Q: What surface of the target does this binder cover?

A: A patch of a HIRAN domain-containing protein from Sphingobacteriaceae, where a partly hydrophobic helix lies beside polar strands and loops. The binder is a 72-residue minibinder with three helices. All structures and binding effects here are computed, not measured.

Q: The target sequence is MGGGGGKKYSRVHKPYTSPLREEPQVKTGSLFNEDDDCAKINFIDILQNVNSQEISSIHIGEILRVILSNSNRGTTVTVVNNEGNICGYLISPEAIKLIECLQKKVQYCAKVLRILDRTITVQIFKRN

The starting binder is HLSLAELARRAFEFIIANLGDDEDSFVDFFLRYLRSQPGYPSFDEAEIRRRARELFRRFLREYERRRRRLAQ

Computed backbone of the complex, before any changes:
């Protein structure tokens, strides 16, 4: 049986193999796909356990900071103002991915989109 | 490329820190978490709920044992 090598030629393959002549280079900056995934984080959430003493100081359009906090129970994703006072927490599935990126020292903002009664809606995105 | 058990442990550690030890809350949260994972195939929701309860009970026993050691 001639040609039983198991490989099959097809009419078209992806042309990405054509740049085999590319010289090896040391790339600067991050080489990990995780940084790309962290940069794509952008979601809307509602702050949980909002600190009632901070509600009056929070304004639509304000940019809050997202940090990790640790306790005896584990790691929480905490939203703080510029003074470091706790405004609330992120308790959603999206925050689990955010933990991974925060541990890699990626910084995030929580922009206040809406305040209705005691509900504060924020947009979470990577800080430049 | 994380297994179901590995994803469940991440969800458990997050939930125990934030919401406490309610099994039904964990199961609902974990299903939302699985649906958010890229490339996760469709799954039998009833089977995943059953599996999640088993994992939660195991993780909770481990967590409570660790807490008792630290309190001593």
């Amino acid at each position: 049986m001639g040609g039983g090598g198991g490989k099959k030629y097809s009419r078209v393959h992806k042309p990405y193999t054509s740049p085999l002549r590319e010289e090896p280079q040391v790339k600067t900056g991050s080489l990990f796909n995780e940084d790309d995934d962290c940069a794509k984080i952008n979601f809307i959430d509602i702050l949980q356990n909002v600190n009632s003493q901070e509600i009056s100081s929070i304004h639509i359009g304000e940019i809050l900071r997202v940090i990790l906090s640790n306790s005896n129970r584990g790691t929480t994703v905490t939203v703080v103002n510029n003074e470091g006072n706790i405004c609330g927490y992120l308790i959603s599935p999206e925050a689990i991915k955010l933990i991974e990126c925060l541990q890699k020292k990626v910084q995030y903002c929580a922009k206040v989109l809406r305040i209705l009664d005691r509900t504060i809606t924020v947009q979470i995105f990577k800080r430049n | 490329h994380l297994s179901l058990a590995e994803l469940a442990r991440r969800a458990f550690e997050f939930i125990i820190a934030n919401l406490g030890d309610d099994e039904d809350s964990f199961v609902d949260f974990f299903l939302r978490y699985l649906r958010s994972q890229p490339g996760y195939p469709s799954f039998d929701e009833a089977e995943i709920r059953r599996r999640a309860r088993e994992l939660f009970r195991r993780f909770l026993r481990e967590y409570e044992r660790r807490r008792r050691r630290l309190a001593q």

How do they meet?

A: On binder helix 1, Arg10 forms a salt bridge with target Glu100, and Phe14 rests among nonpolar side chains. Binder Ala17, Asn18 and Leu19 cover the neighboring surface, while Phe29, Arg32 and Tyr33 on helix 2 gather around target Pro93.

Q: What does Phe29His/Tyr33Val/Arg67Lys do?

A: Both original rings lie against target Pro93 and Ile96, and Phe29 also meets target Ser92. Arg67, on helix 3, grazes target Arg73. Predicted affinity decreases sharply, and no reliable binding arrangement emerges. A polar histidine and a short valine probably cover the hydrophobic patch poorly, though the three effects cannot be separated.

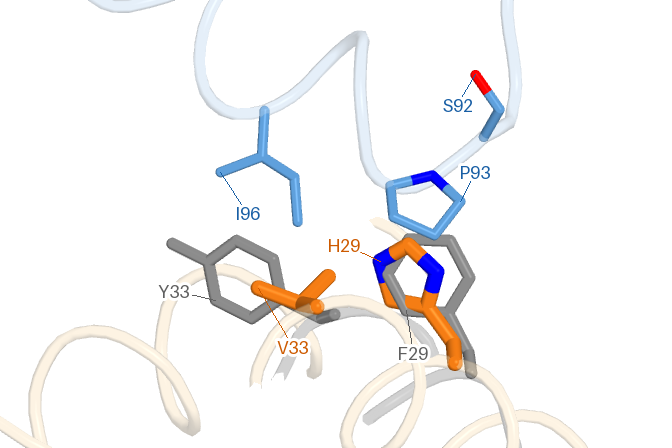
Phe29His/Tyr33Val overlaid on the earlier pose near target Ser92, Pro93 and Ile96, with old side chains gray, new ones orange and target residues blue. Throughout, dashed lines are the polar contacts of just the one model drawn; the discussion ignores those that don't recur across predictions.

Q: And Ala11Val/Ile16Gln/Phe29Trp?

A: On helix 1, Ala11 brushes target Ile96 and Ile16 brushes target Arg73, while Phe29 covers the patch around target Pro93. The predicted loss is large, leaving the binder's placement uncertain. Valine and tryptophan both add bulk near target Ile96, so crowding is plausible.

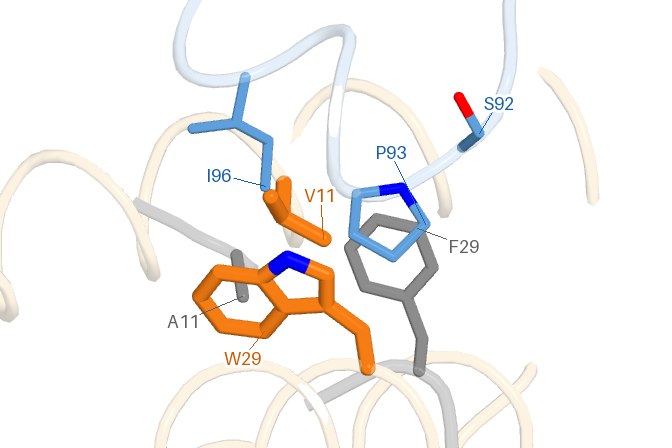
Phe29Trp/Ala11Val overlaid on the earlier pose beside target Ser92, Pro93 and Ile96.

Q: How does Glu13Ile/Ala17Pro/Tyr33Glu fare?

A: Glu13 has no lasting target contact, Ala17 sits against target Gly74, and Tyr33 covers target Pro93 and Ile96. Predicted affinity decreases greatly, with no dependable pose. Proline may disturb the end of helix 1, and glutamate would bring charge to a nonpolar surface.

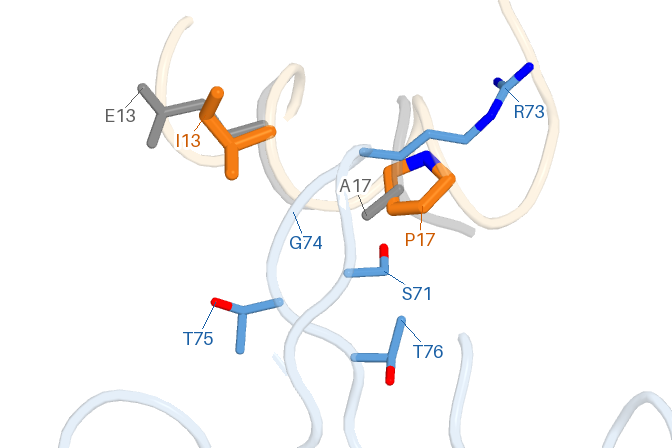
Ala17Pro/Glu13Ile placed on the earlier pose near target Arg73, Gly74 and Thr75.

Q: What about Ala17Leu/Phe29Tyr/Tyr33Phe?

A: This enlarges the residue facing target Gly74 and moves a hydroxyl between the rings on target Pro93 and Ile96. A large predicted loss follows, and the new contacts are unresolved. Glycine lets a partner approach its backbone closely, so leucine may not fit where alanine does. The starting binder remains the best design so far.

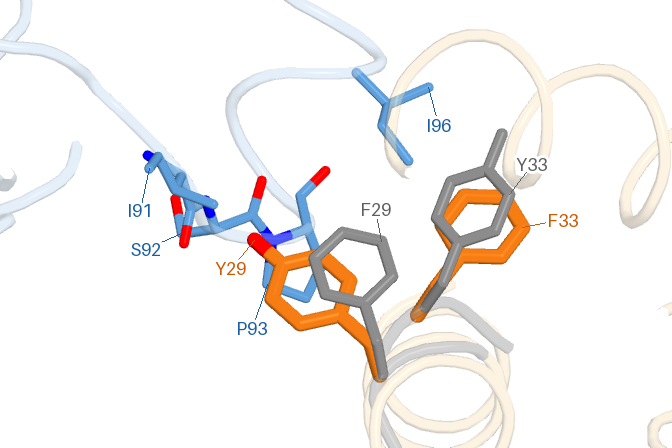
Phe29Tyr/Tyr33Phe overlaid on the earlier pose near target Ile91, Ser92, Pro93 and Ile96.

Q: What happens with Leu2Arg/Ile15Ala/Leu70Ala?

A: These sit in the opening loop, helix 1 and helix 3 respectively, none in steady contact with the target. Predicted affinity increases greatly, and all three mutations carry forward. The new residues make no steady contact either, but the binder shifts and its Asn18 gains a hydrogen bond to the backbone of target Thr75. Smaller side chains might let the helices settle differently, though no single mutation can take the credit.

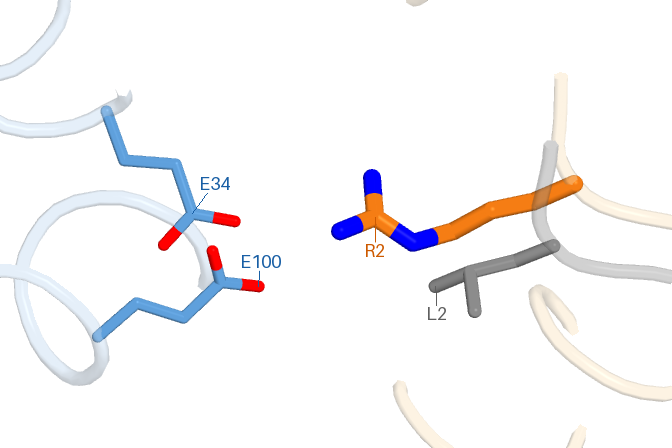
Leu2Arg shown with target Glu34 and Glu100.

Q: On that design, what does Ala17Leu/Tyr63Phe/Arg67Lys do?

A: Ala17 meets target Gly74. On helix 3, Tyr63 skims target Asn72 and Arg73, and Arg67 now hydrogen-bonds to that asparagine's backbone. The mutant shows a large predicted loss and cannot be placed reliably. Leucine may crowd the target, while the shorter lysine may miss the backbone bond.

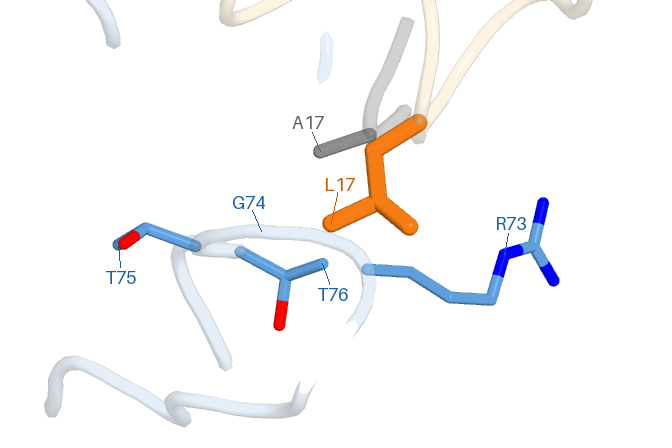
Ala17Leu beside target Arg73, Gly74, Thr75 and Thr76.

Q: And Arg10Met/Phe14Thr/Ala17Gly?

A: Arg10 pairs with target Glu100, Phe14 nestles among target Ile91, Ala95, Ile96 and Ile99, and Ala17 touches target Gly74. Predicted affinity decreases steeply, with no clear binding mode. Methionine cannot form the salt bridge, threonine is much smaller than the ring, and glycine lacks alanine's methyl, so helix 1 probably loses much of its grip.

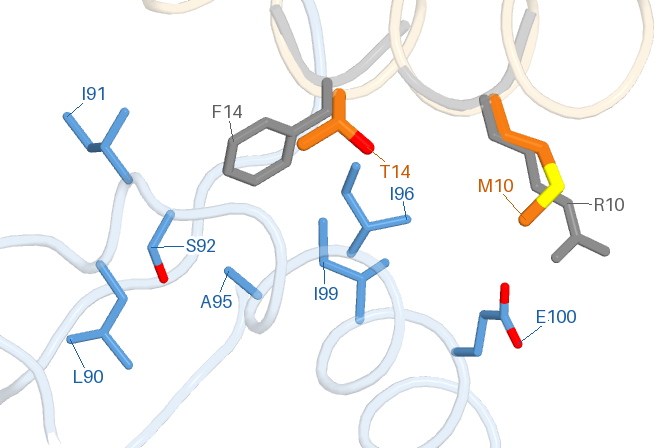
Phe14Thr/Arg10Met overlaid on the earlier pose near target Ile91, Ala95, Ile96, Ile99 and Glu100.

Q: How about Ala17Leu/Asn18Asp/Arg67Lys?

A: Ala17 faces target Gly74. Asn18 lies against target Thr76 and Ile91 and bonds to the target backbone at Thr75, as Arg67 does at target Asn72. There is a large predicted loss, without a trustworthy pose. Aspartate lacks asparagine's side-chain hydrogen-bond donor, which could matter, but its two companions also appear in an earlier losing mutant.

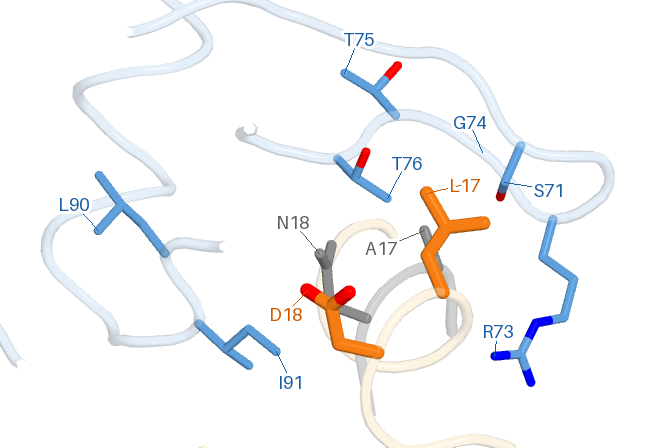
Asn18Asp/Ala17Leu placed on the earlier pose near target Gly74, Thr75, Thr76 and Ile91.

Q: What does Ala17Val/Phe29Tyr/Tyr33Phe give?

A: The original residues cover target Gly74 and the patch around target Pro93 and Ile96. Predicted affinity decreases sharply, and no convincing complex results. Branched valine may also be too bulky, or the relocated hydroxyl may suit the patch poorly. The ring swap never appears without a mutation at binder position 17, so the cause stays open.

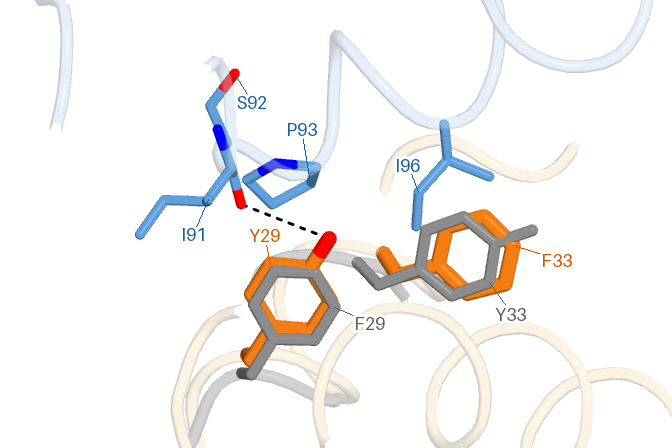
Phe29Tyr/Tyr33Phe beside target Ile91, Ser92, Pro93 and Ile96.

Q: And Asn18Thr/Leu19Arg/Arg32Met?

A: Asn18 bonds to target Thr75, Leu19 in the following loop leans on target Ile91, and Arg32 lies against target Pro93. The result is a large predicted loss, with contacts too uncertain to describe. Threonine may not reach the target backbone, and arginine puts a charge where leucine offers a hydrophobic match.

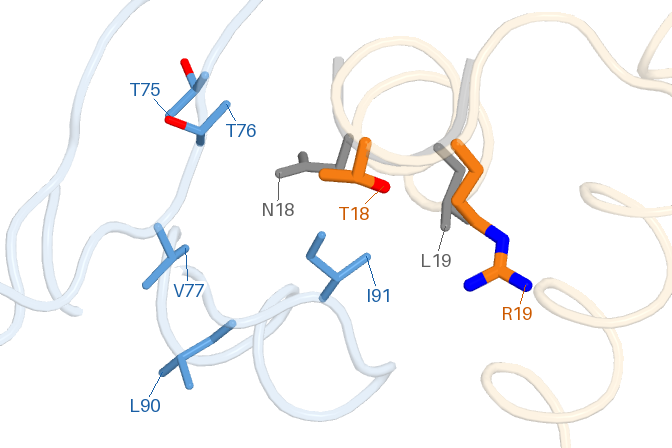
Asn18Thr/Leu19Arg overlaid on the earlier pose near target Thr75, Thr76 and Ile91.

Q: What comes of Ile16Ala/Ala17Gly/Tyr63Ser?

A: Ile16 makes a backbone hydrogen bond to target Arg73, Ala17 rests on target Gly74, and Tyr63 grazes target Asn72 and Arg73. Predicted affinity decreases greatly. Ala16 only brushes target Arg73, Gly17 lightly meets target Arg73, Gly74 and Thr76, and Ser63 has no steady contact. The smaller residues apparently loosen this edge, despite a new salt bridge from binder Arg2 to target Glu100.

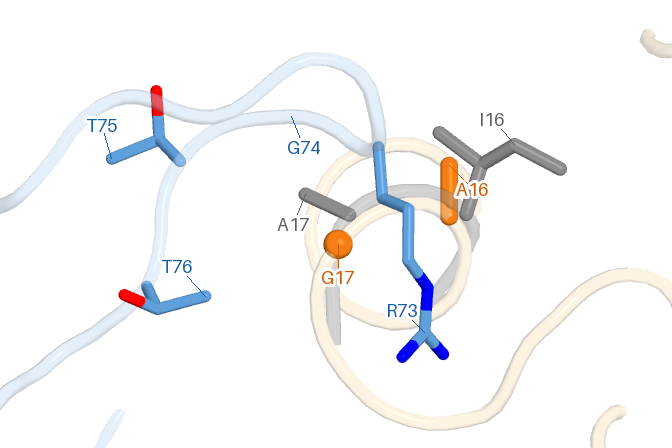
Ala17Gly/Ile16Ala near target Arg73, Gly74 and Thr76, with the old binder overlaid on the new pose.

Q: How does Phe14Leu/Ile16Val/Tyr33Phe compare?

A: Phe14 fills the hydrophobic patch around target Ile96, Ile16 bonds to target Arg73, and Tyr33 covers target Pro93 and Ile96. The predicted loss is large, and the pose is undetermined. Each mutation is chemically conservative, which suggests that shape, or the tyrosine hydroxyl, matters beyond hydrophobicity alone.

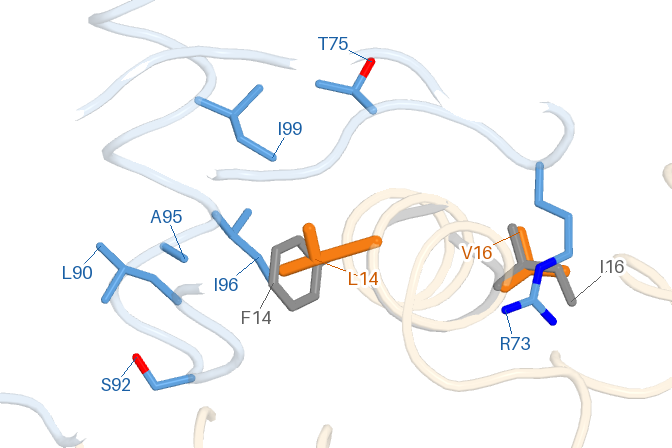
Phe14Leu/Ile16Val placed on the earlier pose near target Arg73, Ala95, Ile96 and Ile99.

Q: What about Arg2Leu/Phe26Trp/Ser36Gly?

A: Arg2 has no steady target contact in the best design so far. Neither does Phe26 on helix 2, where Ser36 just reaches target Pro93. Predicted affinity increases, and these mutations carry forward. Trp26 now brushes target Arg73, while Leu2 and Gly36 make no lasting contact. Binder Asp21 gains a salt bridge to target Arg73, and binder Asn18 stops resting on target Ile91. Better engagement of that arginine may explain the gain, though no mutation is isolated.

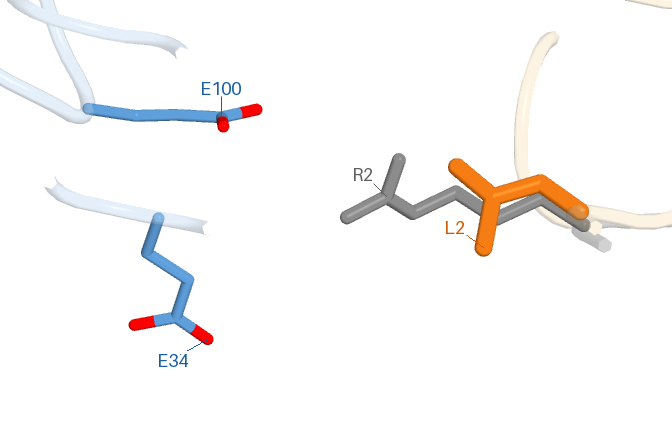
Arg2Leu shown with target Glu34 and Glu100.

Q: From there, what does Ile16Val/Ala17Gly/Leu19Ile do?

A: Ile16 now both lies against and bonds to target Arg73, Ala17 meets target Gly74, and Leu19 meets target Ile91. A large predicted loss results, with no reliable placement. Trimming two side chains and moving the branch of a third probably spoils a close fit.

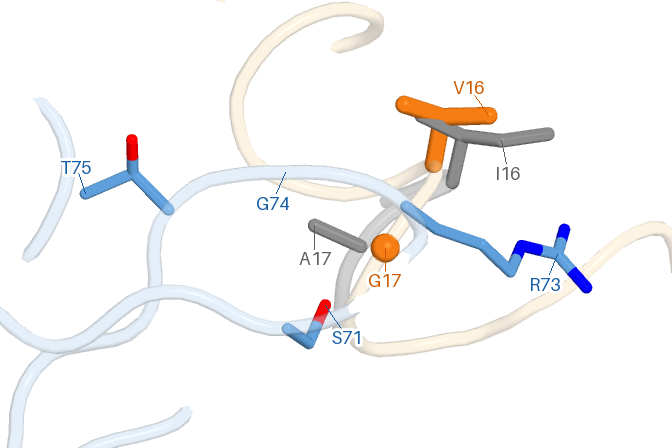
Ala17Gly/Ile16Val overlaid on the earlier pose near target Ser71, Arg73, Gly74 and Thr75.

Q: And Ala5Glu/Glu13Asn/Tyr63Phe?

A: Ala5 and Glu13 on helix 1 lack steady target contacts, while Tyr63 skims target Asn72 and Arg73. Predicted affinity decreases. Glu5 and Asn13 stay off the interface, and Phe63 keeps only the light touch on target Arg73. The missing hydroxyl might contribute, but these small contact changes do not clearly explain the loss.

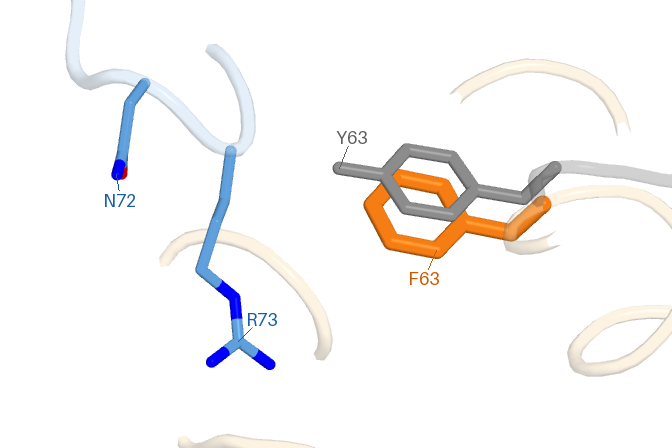
Tyr63Phe beside target Asn72 and Arg73.

Q: What happens with Leu19Asn/Asp21Pro/Tyr33Met?

A: In the binder loop, Leu19 touches target Ile91 and Asp21 pairs with target Arg73. Tyr33 spans target Pro93 and Ile96. Predicted affinity decreases sharply. Asn19 hydrogen-bonds to target Arg73, Pro21 has no steady contact, and Met33 retains only target Pro93. The binder shifts, bringing its His1 against target Lys27 and its Leu7 against target Val26, with a backbone hydrogen bond from its Ala5 to target Glu23. Meanwhile Phe14 loses target Ala95 and Asn18 loses its bond to target Thr75. The new contacts apparently cannot replace the salt bridge and central packing.

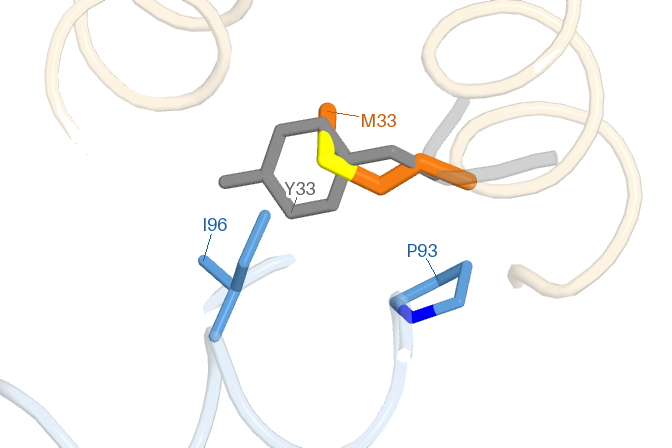
Tyr33Met near target Pro93 and Ile96, with the old binder overlaid on the new pose.

Q: Which design is best overall?

A: The one carrying Ile15Ala/Phe26Trp/Ser36Gly/Leu70Ala, with position 2 back to leucine. It shows a large predicted gain over the start and a confidently modelled interface.

Its sequence is HLSLAELARRAFEFAIANLGDDEDSWVDFFLRYLRGQPGYPSFDEAEIRRRARELFRRFLREYERRRRRAAQ

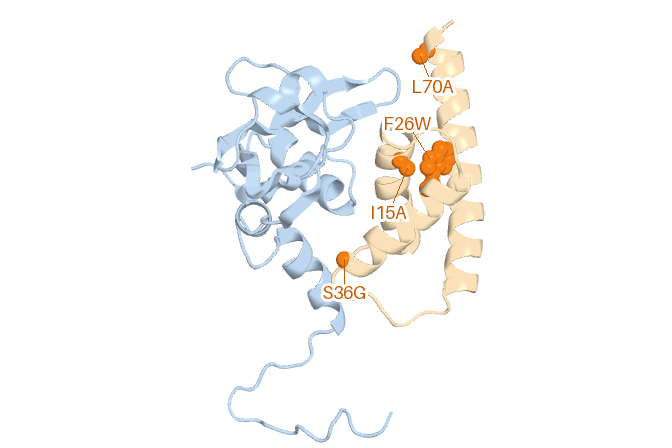
The final complex, with the target pale blue, the binder pale orange and side chains that differ from the start as orange spheres.

Q: So what does this target want from a binder?

A: The predictions favor aromatic cover for the target helix: binder Phe14 against target Ile91, Ala95, Ile96 and Ile99, and binder Phe29 and Tyr33 over target Pro93 and Ile96, flanked by binder Leu19 and Arg32. Along the strands and loop, they favor a small alanine at binder position 17 against target Gly74, Ile16 against target Arg73, and the Asn18 amide bonding to the backbone of target Thr75. Opposite charges complete the interface, with binder Arg10 on target Glu100 and binder Asp21 on target Arg73.

They disfavor mutants that resize position 17, reshape the three central rings or put polar groups against the hydrophobic patch, although every mutation comes in a group and individual effects remain inferences. Both predicted gains come from keeping the main contact residues and changing positions at or beyond the interface's edge.